Q: The target is a VCBS repeat-containing protein from Rhodobacterales: MRLLPILALASLPLGLATAAKAQTPPDAPPALTALLDYHGTACSIQGGTLTTPPQAISTANLNGDGQTDYILDSSKLVCSTRPAMFCAADTGCEISLFVGTGQHTLIVKDWSLRDAGPVQHLVATIDGDLLNSPVDITSHMVWDDVAAGLKLVPAEN

The starting minibinder is: MLTRKEIIEEIIEILEEVVEAGGKLASIREANLNISAIFVENPDDYVKKQLKKFGIGDEEGYINMARFLSLSDEKSAKIFSKAAENLKKLIA

Modelled complex:
Amino acid sequence: MRLLPILALASLPLGLATAAKAQTPPDAPPALTALLDYHGTACSIQGGTLTTPPQAISTANLNGDGQTDYILDSSKLVCSTRPAMFCAADTGCEISLFVGTGQHTLIVKDWSLRDAGPVQHLVATIDGDLLNSPVDITSHMVWDDVAAGLKLVPAEN
Amino acid sequence: MLTRKEIIEEIIEILEEVVEAGGKLASIREANLNISAIFVENPDDYVKKQLKKFGIGDEEGYINMARFLSLSDEKSAKIFSKAAENLKKLIA
């Protein structure tokens, strides 16, 4: 039961999600499209419609390989029946990085990109409880292609 | 419409699938869709509260994704396994 209703619904009508493509970059990686489809399915199960505003998707240069990298800021997604769907009130909101075939998701209270020579670094404020800290921590992070994830960068060398 | 026992049985299976997958984020996302679908068709405030009590659910009864996004796969799998054990006790 649990698999059939969701898998059947998601599988059968998925080719009909072409209207959502108007809000997604034409060269978006398959993993980004798949995550948006997942979020859209989660929203539609709750009777809503997912809107992906242009500002929900940012381009980046995280590994310097000449391919555009993407960041999905799920806090900018709107599910009509559940507007805070992608955020936890005291913890932060989901963002996802797409770098080549690599994908990484984290929960942040705030984020930005900082130019750091050949690549950009992710600067993000992470809820202190997640880091065993009494205060939130703003970290500078660099993409590591081998780990397909983020590594901390020392602040100010 | 499912009985409370049947709802709990379905959720146990969903949680055990996450454990079998090693607590990977993709499996937790799939479990979230399946649990959401169950509660849309079979609302049950008691079961939602038990899921939250056992460390799986958020305030609306769906998986607390923020928690699991901050944990290792292994730690997530342990939480899912413990929650499945606790749910089994409810339906003795």

A: All structures and outcomes here come from computational predictions of the interface, not from measurements.

Q: The first round is E10L/E30Q. Binder E10 grazes target M1, and E30 has no steady contact. Is the variant likely to gain or lose affinity?

A: Likely neither; predicted affinity holds. Neither new side chain settles against the target, which may explain the tolerance. The starting design remains the template, the best so far on which substitutions are made.

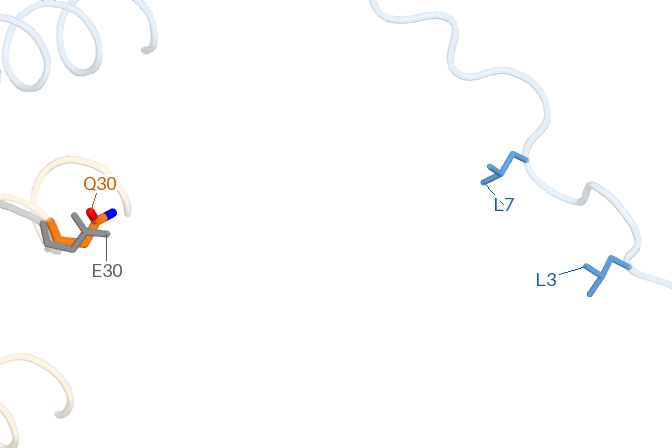
E30Q is shown with target L3 and L7, the old side chain in gray, the new in orange and the target's residues in blue. Only one of the repeated predictions is pictured each time, with dashes for its possible hydrogen bonds; the discussion ignores those that don't recur across predictions.

Q: R29N/L33V changes binder helix 2. R29 lies against target L35 and Y38, hydrogen-bonds to Y38 through its backbone and forms a salt bridge with E94. Binder L33 nestles among target Y38, T41, A42 and I45. Gain, loss, or wash?

A: A large predicted loss, with no reliable placement of the binder. Shorter side chains probably leave this patch underfilled, and asparagine lacks the charge, but the two effects can't be separated.

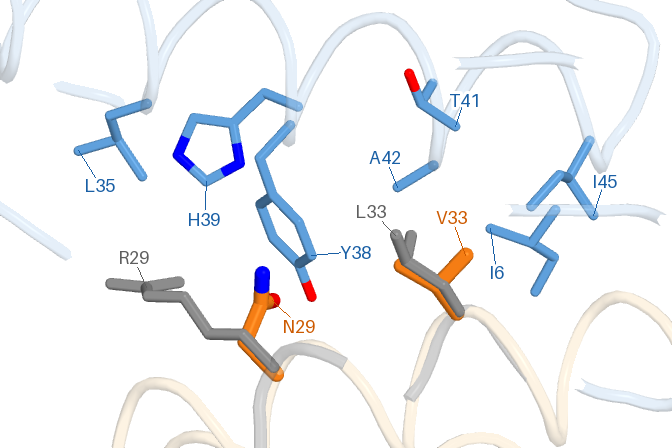
R29N/L33V is overlaid on the template's pose near target L35, Y38 and I45.

Q: L2F/L33S/I38E changes the same leucine and two binder residues without steady contacts. Is it better, worse, or the same as the template?

A: Far worse in the prediction, with no convincing docking. Small, polar serine seems a poor substitute in a largely hydrophobic patch, though the other substitutions may contribute.

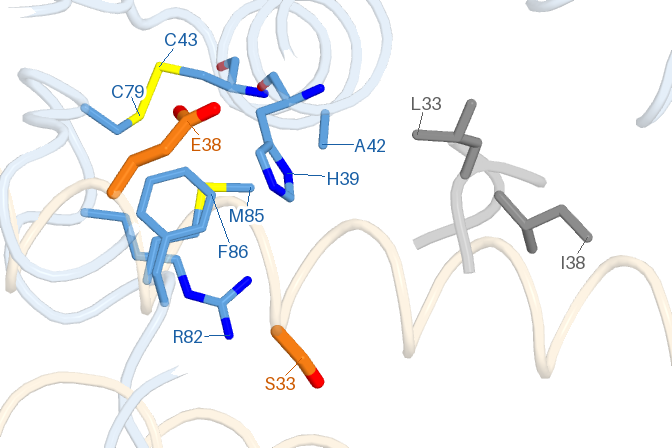
L33S/I38E is overlaid on the template's pose near target A42, R82 and M85.

Q: Binder D58, in a loop, pairs with target R82, and A66 in helix 4 touches target I107. Is predicted binding lower or higher after D58E/A66F?

A: Much lower. Both new residues keep those partners, but the binder shifts: its I63 meets target M85, while its E60 and Y62 leave R82. The bulky phenylalanine may force that move.

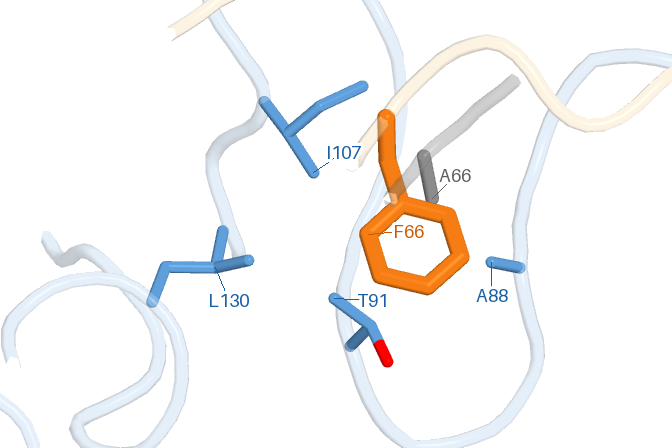
A66F is shown with target A88, I107 and L130.

Q: In N34Y/A37K/K49E, binder A37 in helix 2 brushes target I45, while N34 and K49 have no steady partners. Is affinity likely to rise or fall?

A: Likely to rise, and this becomes the template. Binder Y34 rests on target L3 and hydrogen-bonds to the backbone of L4. K37 still only brushes I45, and E49 in helix 3 has no steady contact. No substitution can be credited alone.

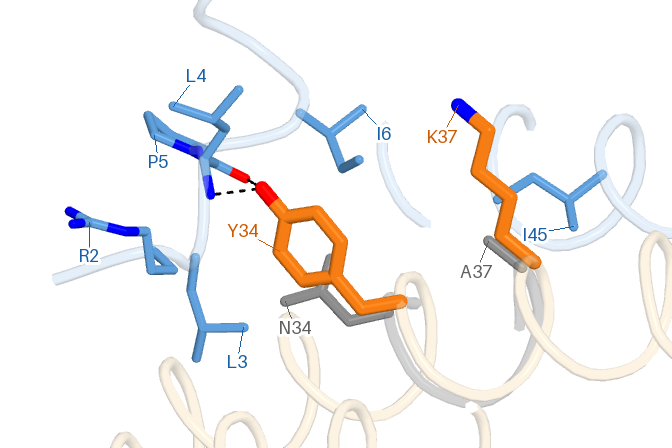
N34Y/A37K is shown with target L3, L4 and I45.

Q: E17T/Y34F replaces that tyrosine and binder E17 in helix 1, which also touches target L3. Gain, loss, or wash?

A: A predicted wash, so the template stays. Neither new residue holds a contact, which suggests that the tyrosine's contacts are dispensable and don't explain the previous gain.

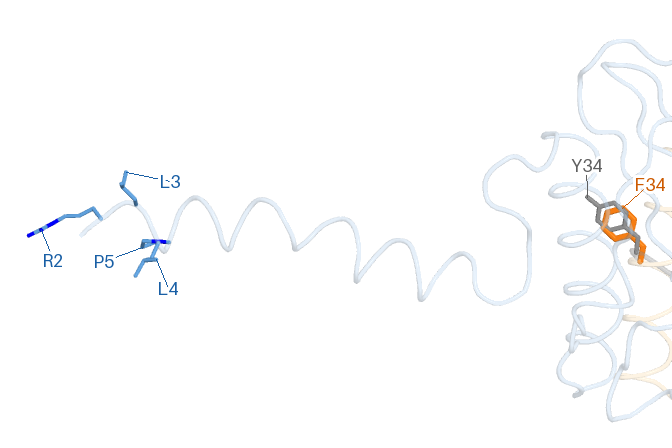
Y34F is shown with target L3 and L4.

Q: R29I/L69I changes the arginine paired with target E94, plus L69 in helix 4, which touches target E94, T105 and I107. Better, worse, or the same?

A: Far worse, as modelled, and the binder's position becomes uncertain. Isoleucine cannot replace arginine's reach or charge, a plausible cause, though this round doesn't isolate it.

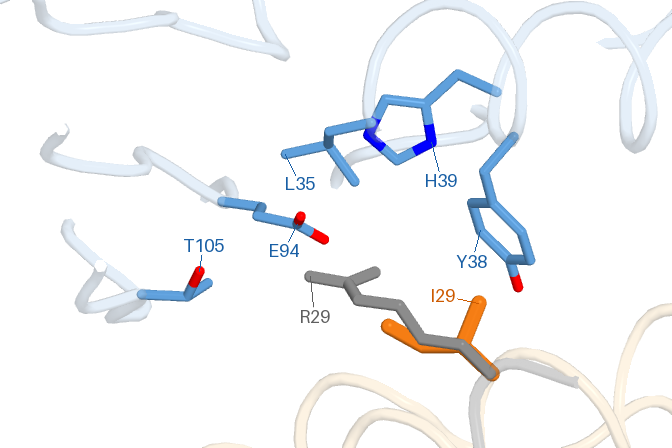
R29I is overlaid on the template's pose near target L35, Y38 and E94.

Q: In this template, binder E17 and E30 touch target L3, and loop residue E60 forms a salt bridge with target R82. Is predicted binding lower or higher after E17Q/E30G/E60R?

A: Lower. Q17 and G30 lose L3, and R60 merely skims target M85. Binder D58 and Y62 also leave R82, and V40 leaves target I45. Placing a positive charge near R82 may repel the loop, and glycine may loosen helix 2.

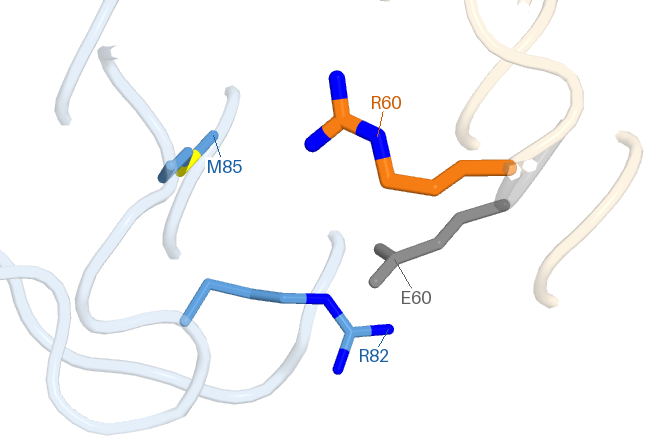
E60R is shown with target R82 and M85.

Q: Binder L25 in helix 2 grazes target T105, and loop residue Y62 lies against target Q46 and R82. Is L25N/Y62M likely to gain or lose affinity?

A: Likely to gain, making it the template. M62 meets target M85, N25 has no steady contact, and binder D58 loses its salt bridge to R82. Flexible, nonpolar methionine may suit M85, although the substitutions aren't tested separately.

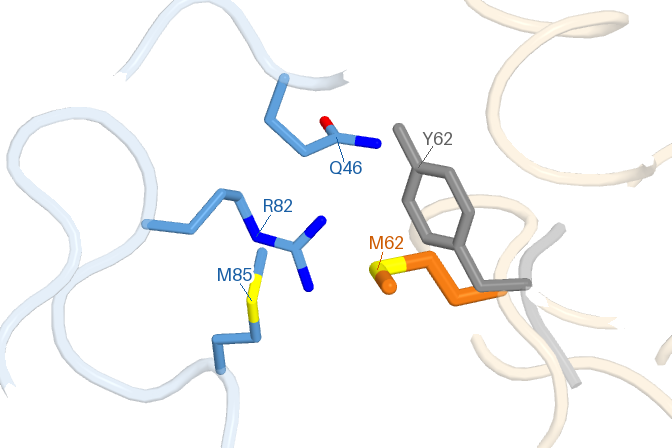
Y62M is shown with target Q46, R82 and M85.

Q: N25L/L69I restores leucine at 25 and changes binder L69, now touching target E94 and I107. Gain, loss, or wash?

A: A predicted gain, and both carry forward. I69 contacts target E94, T105, L106 and I107, L25 again grazes T105, and binder M62 adds target Q46. Isoleucine's branching may fit the target's strands better, though L25 could also help by favoring a helix. This points to R29I as the trouble in R29I/L69I.

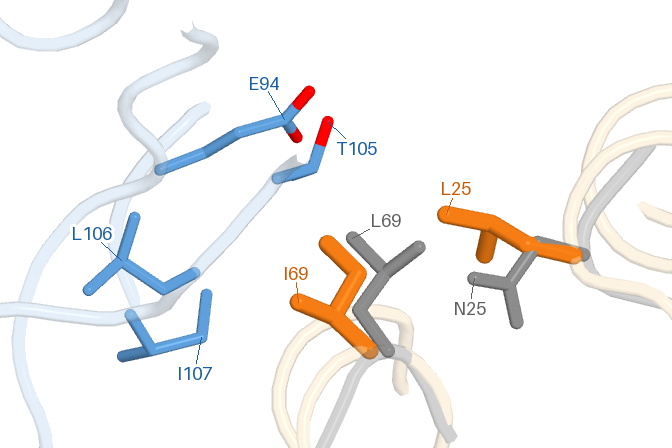
N25L/L69I is shown with target E94, T105, L106 and I107.

Q: R29Q/L33A/V40A changes the binder's arginine and leucine around target Y38, plus V40, which leans on target I45. Better, worse, or the same?

A: Predicted to be far worse, with no dependable binding arrangement. Trimming all three probably strips helix 2 of much of its packing, along with the salt bridge.

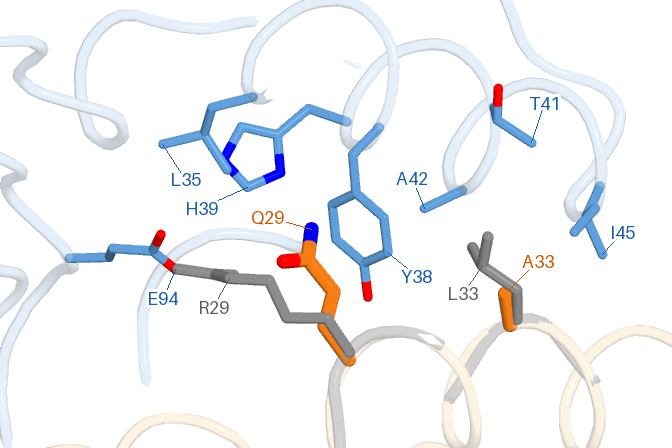
R29Q/L33A is overlaid on the template's pose near target Y38, I45 and E94.

Q: Binder S36 in helix 2 lightly touches target I45 and Q46, while I69 sits on the strands. Is predicted binding lower or higher after S36Y/I69T?

A: Much lower, despite new contacts. Y36 meets target I45, Q46 and R82 and hydrogen-bonds to Q46. However, T69 loses target E94, binder L33 loses I45, and M62 loses Q46. Tyrosine may crowd out better packing, or threonine may be too small and polar.

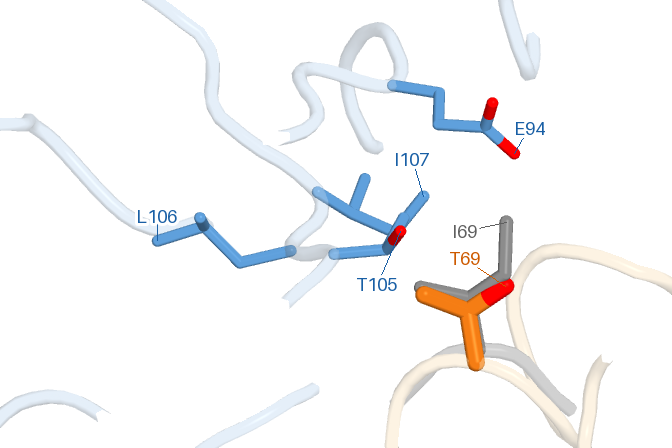
I69T is shown with target E94, T105, L106 and I107.

Q: L33A/A66Y alters the leucine between target Y38 and I45 and the alanine on target I107. Gain, loss, or wash?

A: A large predicted loss. Y66 keeps I107, reaches target C87 and A88, and hydrogen-bonds to the backbone of F86 and C87. But A33 hardly reaches its patch, binder M62 loses Q46 and M85, and binder S70 leaves target L130. The new contacts apparently can't repay the lost packing.

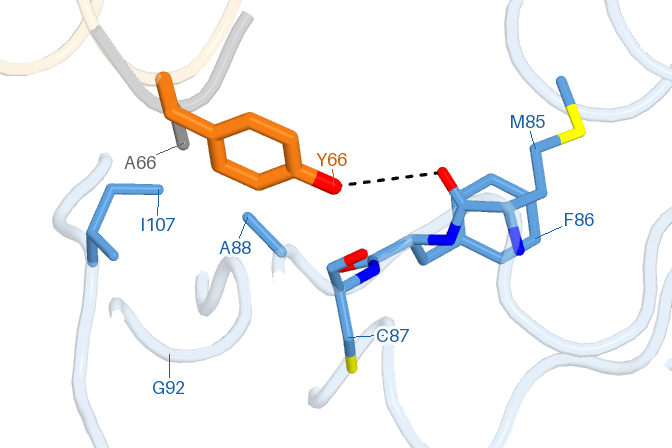
A66Y is shown with target F86, C87, A88 and I107.

Q: Binder L25 skims target T105, and R29 engages target L35, Y38 and E94. Is L25I/R29F likely to gain or lose affinity?

A: Likely to lose a great deal. The binder shifts, I25 has no steady contact, and F29 keeps Y38 but loses L35 and the E94 salt bridge. An aromatic ring seems unable to replace a long chain with a charged tip.

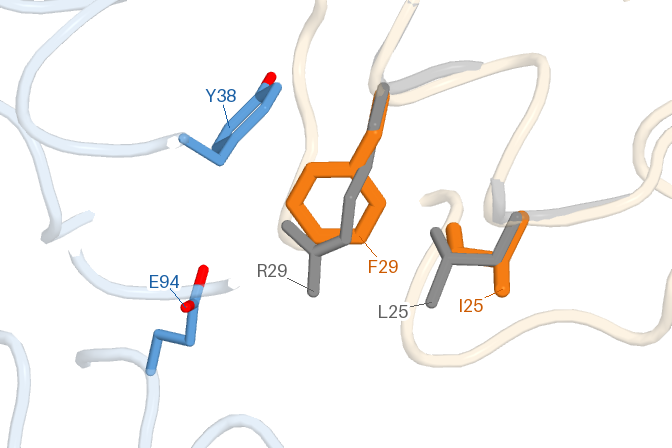
L25I/R29F is shown with target Y38 and E94, with the template overlaid on the variant's pose.

Q: For A26D/E60D, binder A26 in helix 2 has no steady contact, and E60 both touches and salt-bridges target R82. Better, worse, or the same?

A: About the same in the prediction, so the template stays. D26 finds no partner, and D60 keeps both interactions, suggesting that charge matters more than length at 60.

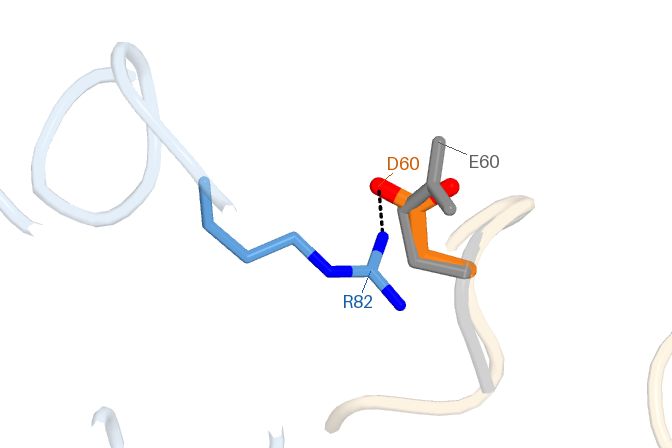
E60D is shown with target R82.

Q: R29Q/K37L replaces the arginine paired with target E94 and the lysine brushing target I45. Is predicted binding lower or higher?

A: Much lower, with no trustworthy placement. Since K37 makes so little contact, the shorter, uncharged glutamine at 29 is the likelier cause.

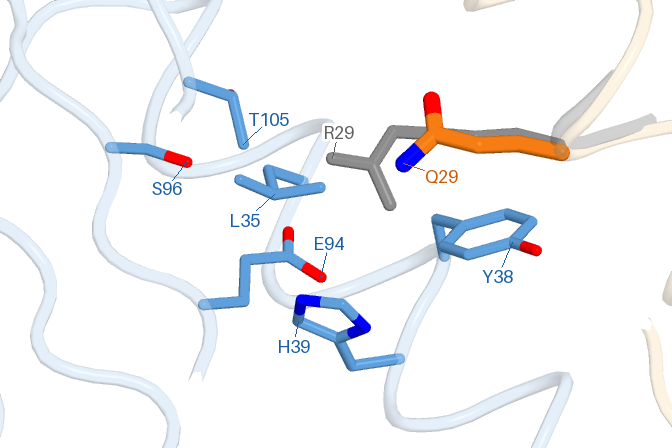
R29Q is overlaid on the template's pose near target L35, Y38 and E94.

Q: Which design comes out best overall?

A: The one carrying N34Y/A37K/K49E/Y62M/L69I, with a confidently modelled interface and far better predicted binding than the start: MLTRKEIIEEIIEILEEVVEAGGKLASIREANLYISKIFVENPDDYVKEQLKKFGIGDEEGMINMARFISLSDEKSAKIFSKAAENLKKLIA

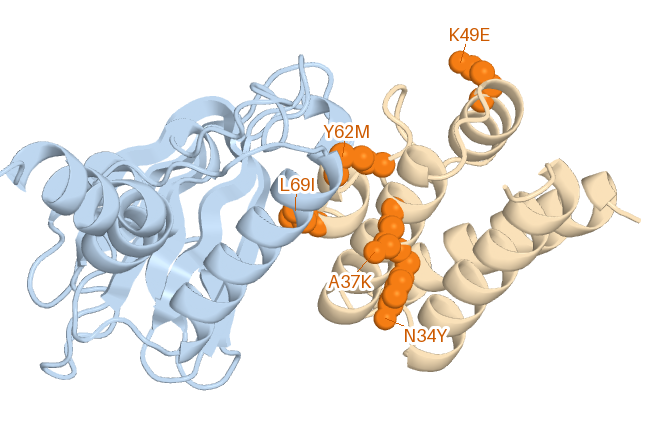
The final complex shows the target in pale blue and the binder in pale orange, with side chains changed from the start as orange spheres.

Q: What does this target want from a binder?

A: The predictions favor a helix 2 with arginine at 29, spanning target L35, Y38 and E94, and leucine at 33, filling the patch from Y38 to I45. Every variant changing either fares far worse, though always alongside other substitutions. Binder N32 adds a hydrogen bond to Y38, and V40 adds nonpolar contact with I45.

In the binder's loop, they favor an acidic residue at 60 for target R82, and methionine at 62 for target Q46 and M85. In helix 4, the best design has a small alanine at 66 against target I107, branched isoleucine at 69 on the strands, and serine at 70 beside target L130.

They argue against shrinking 33, removing the charge at 29 and, more tentatively, reversing the charge at 60 or placing aromatic rings at 36 or 66. Extra contacts appear to be a poor trade when existing packing is lost.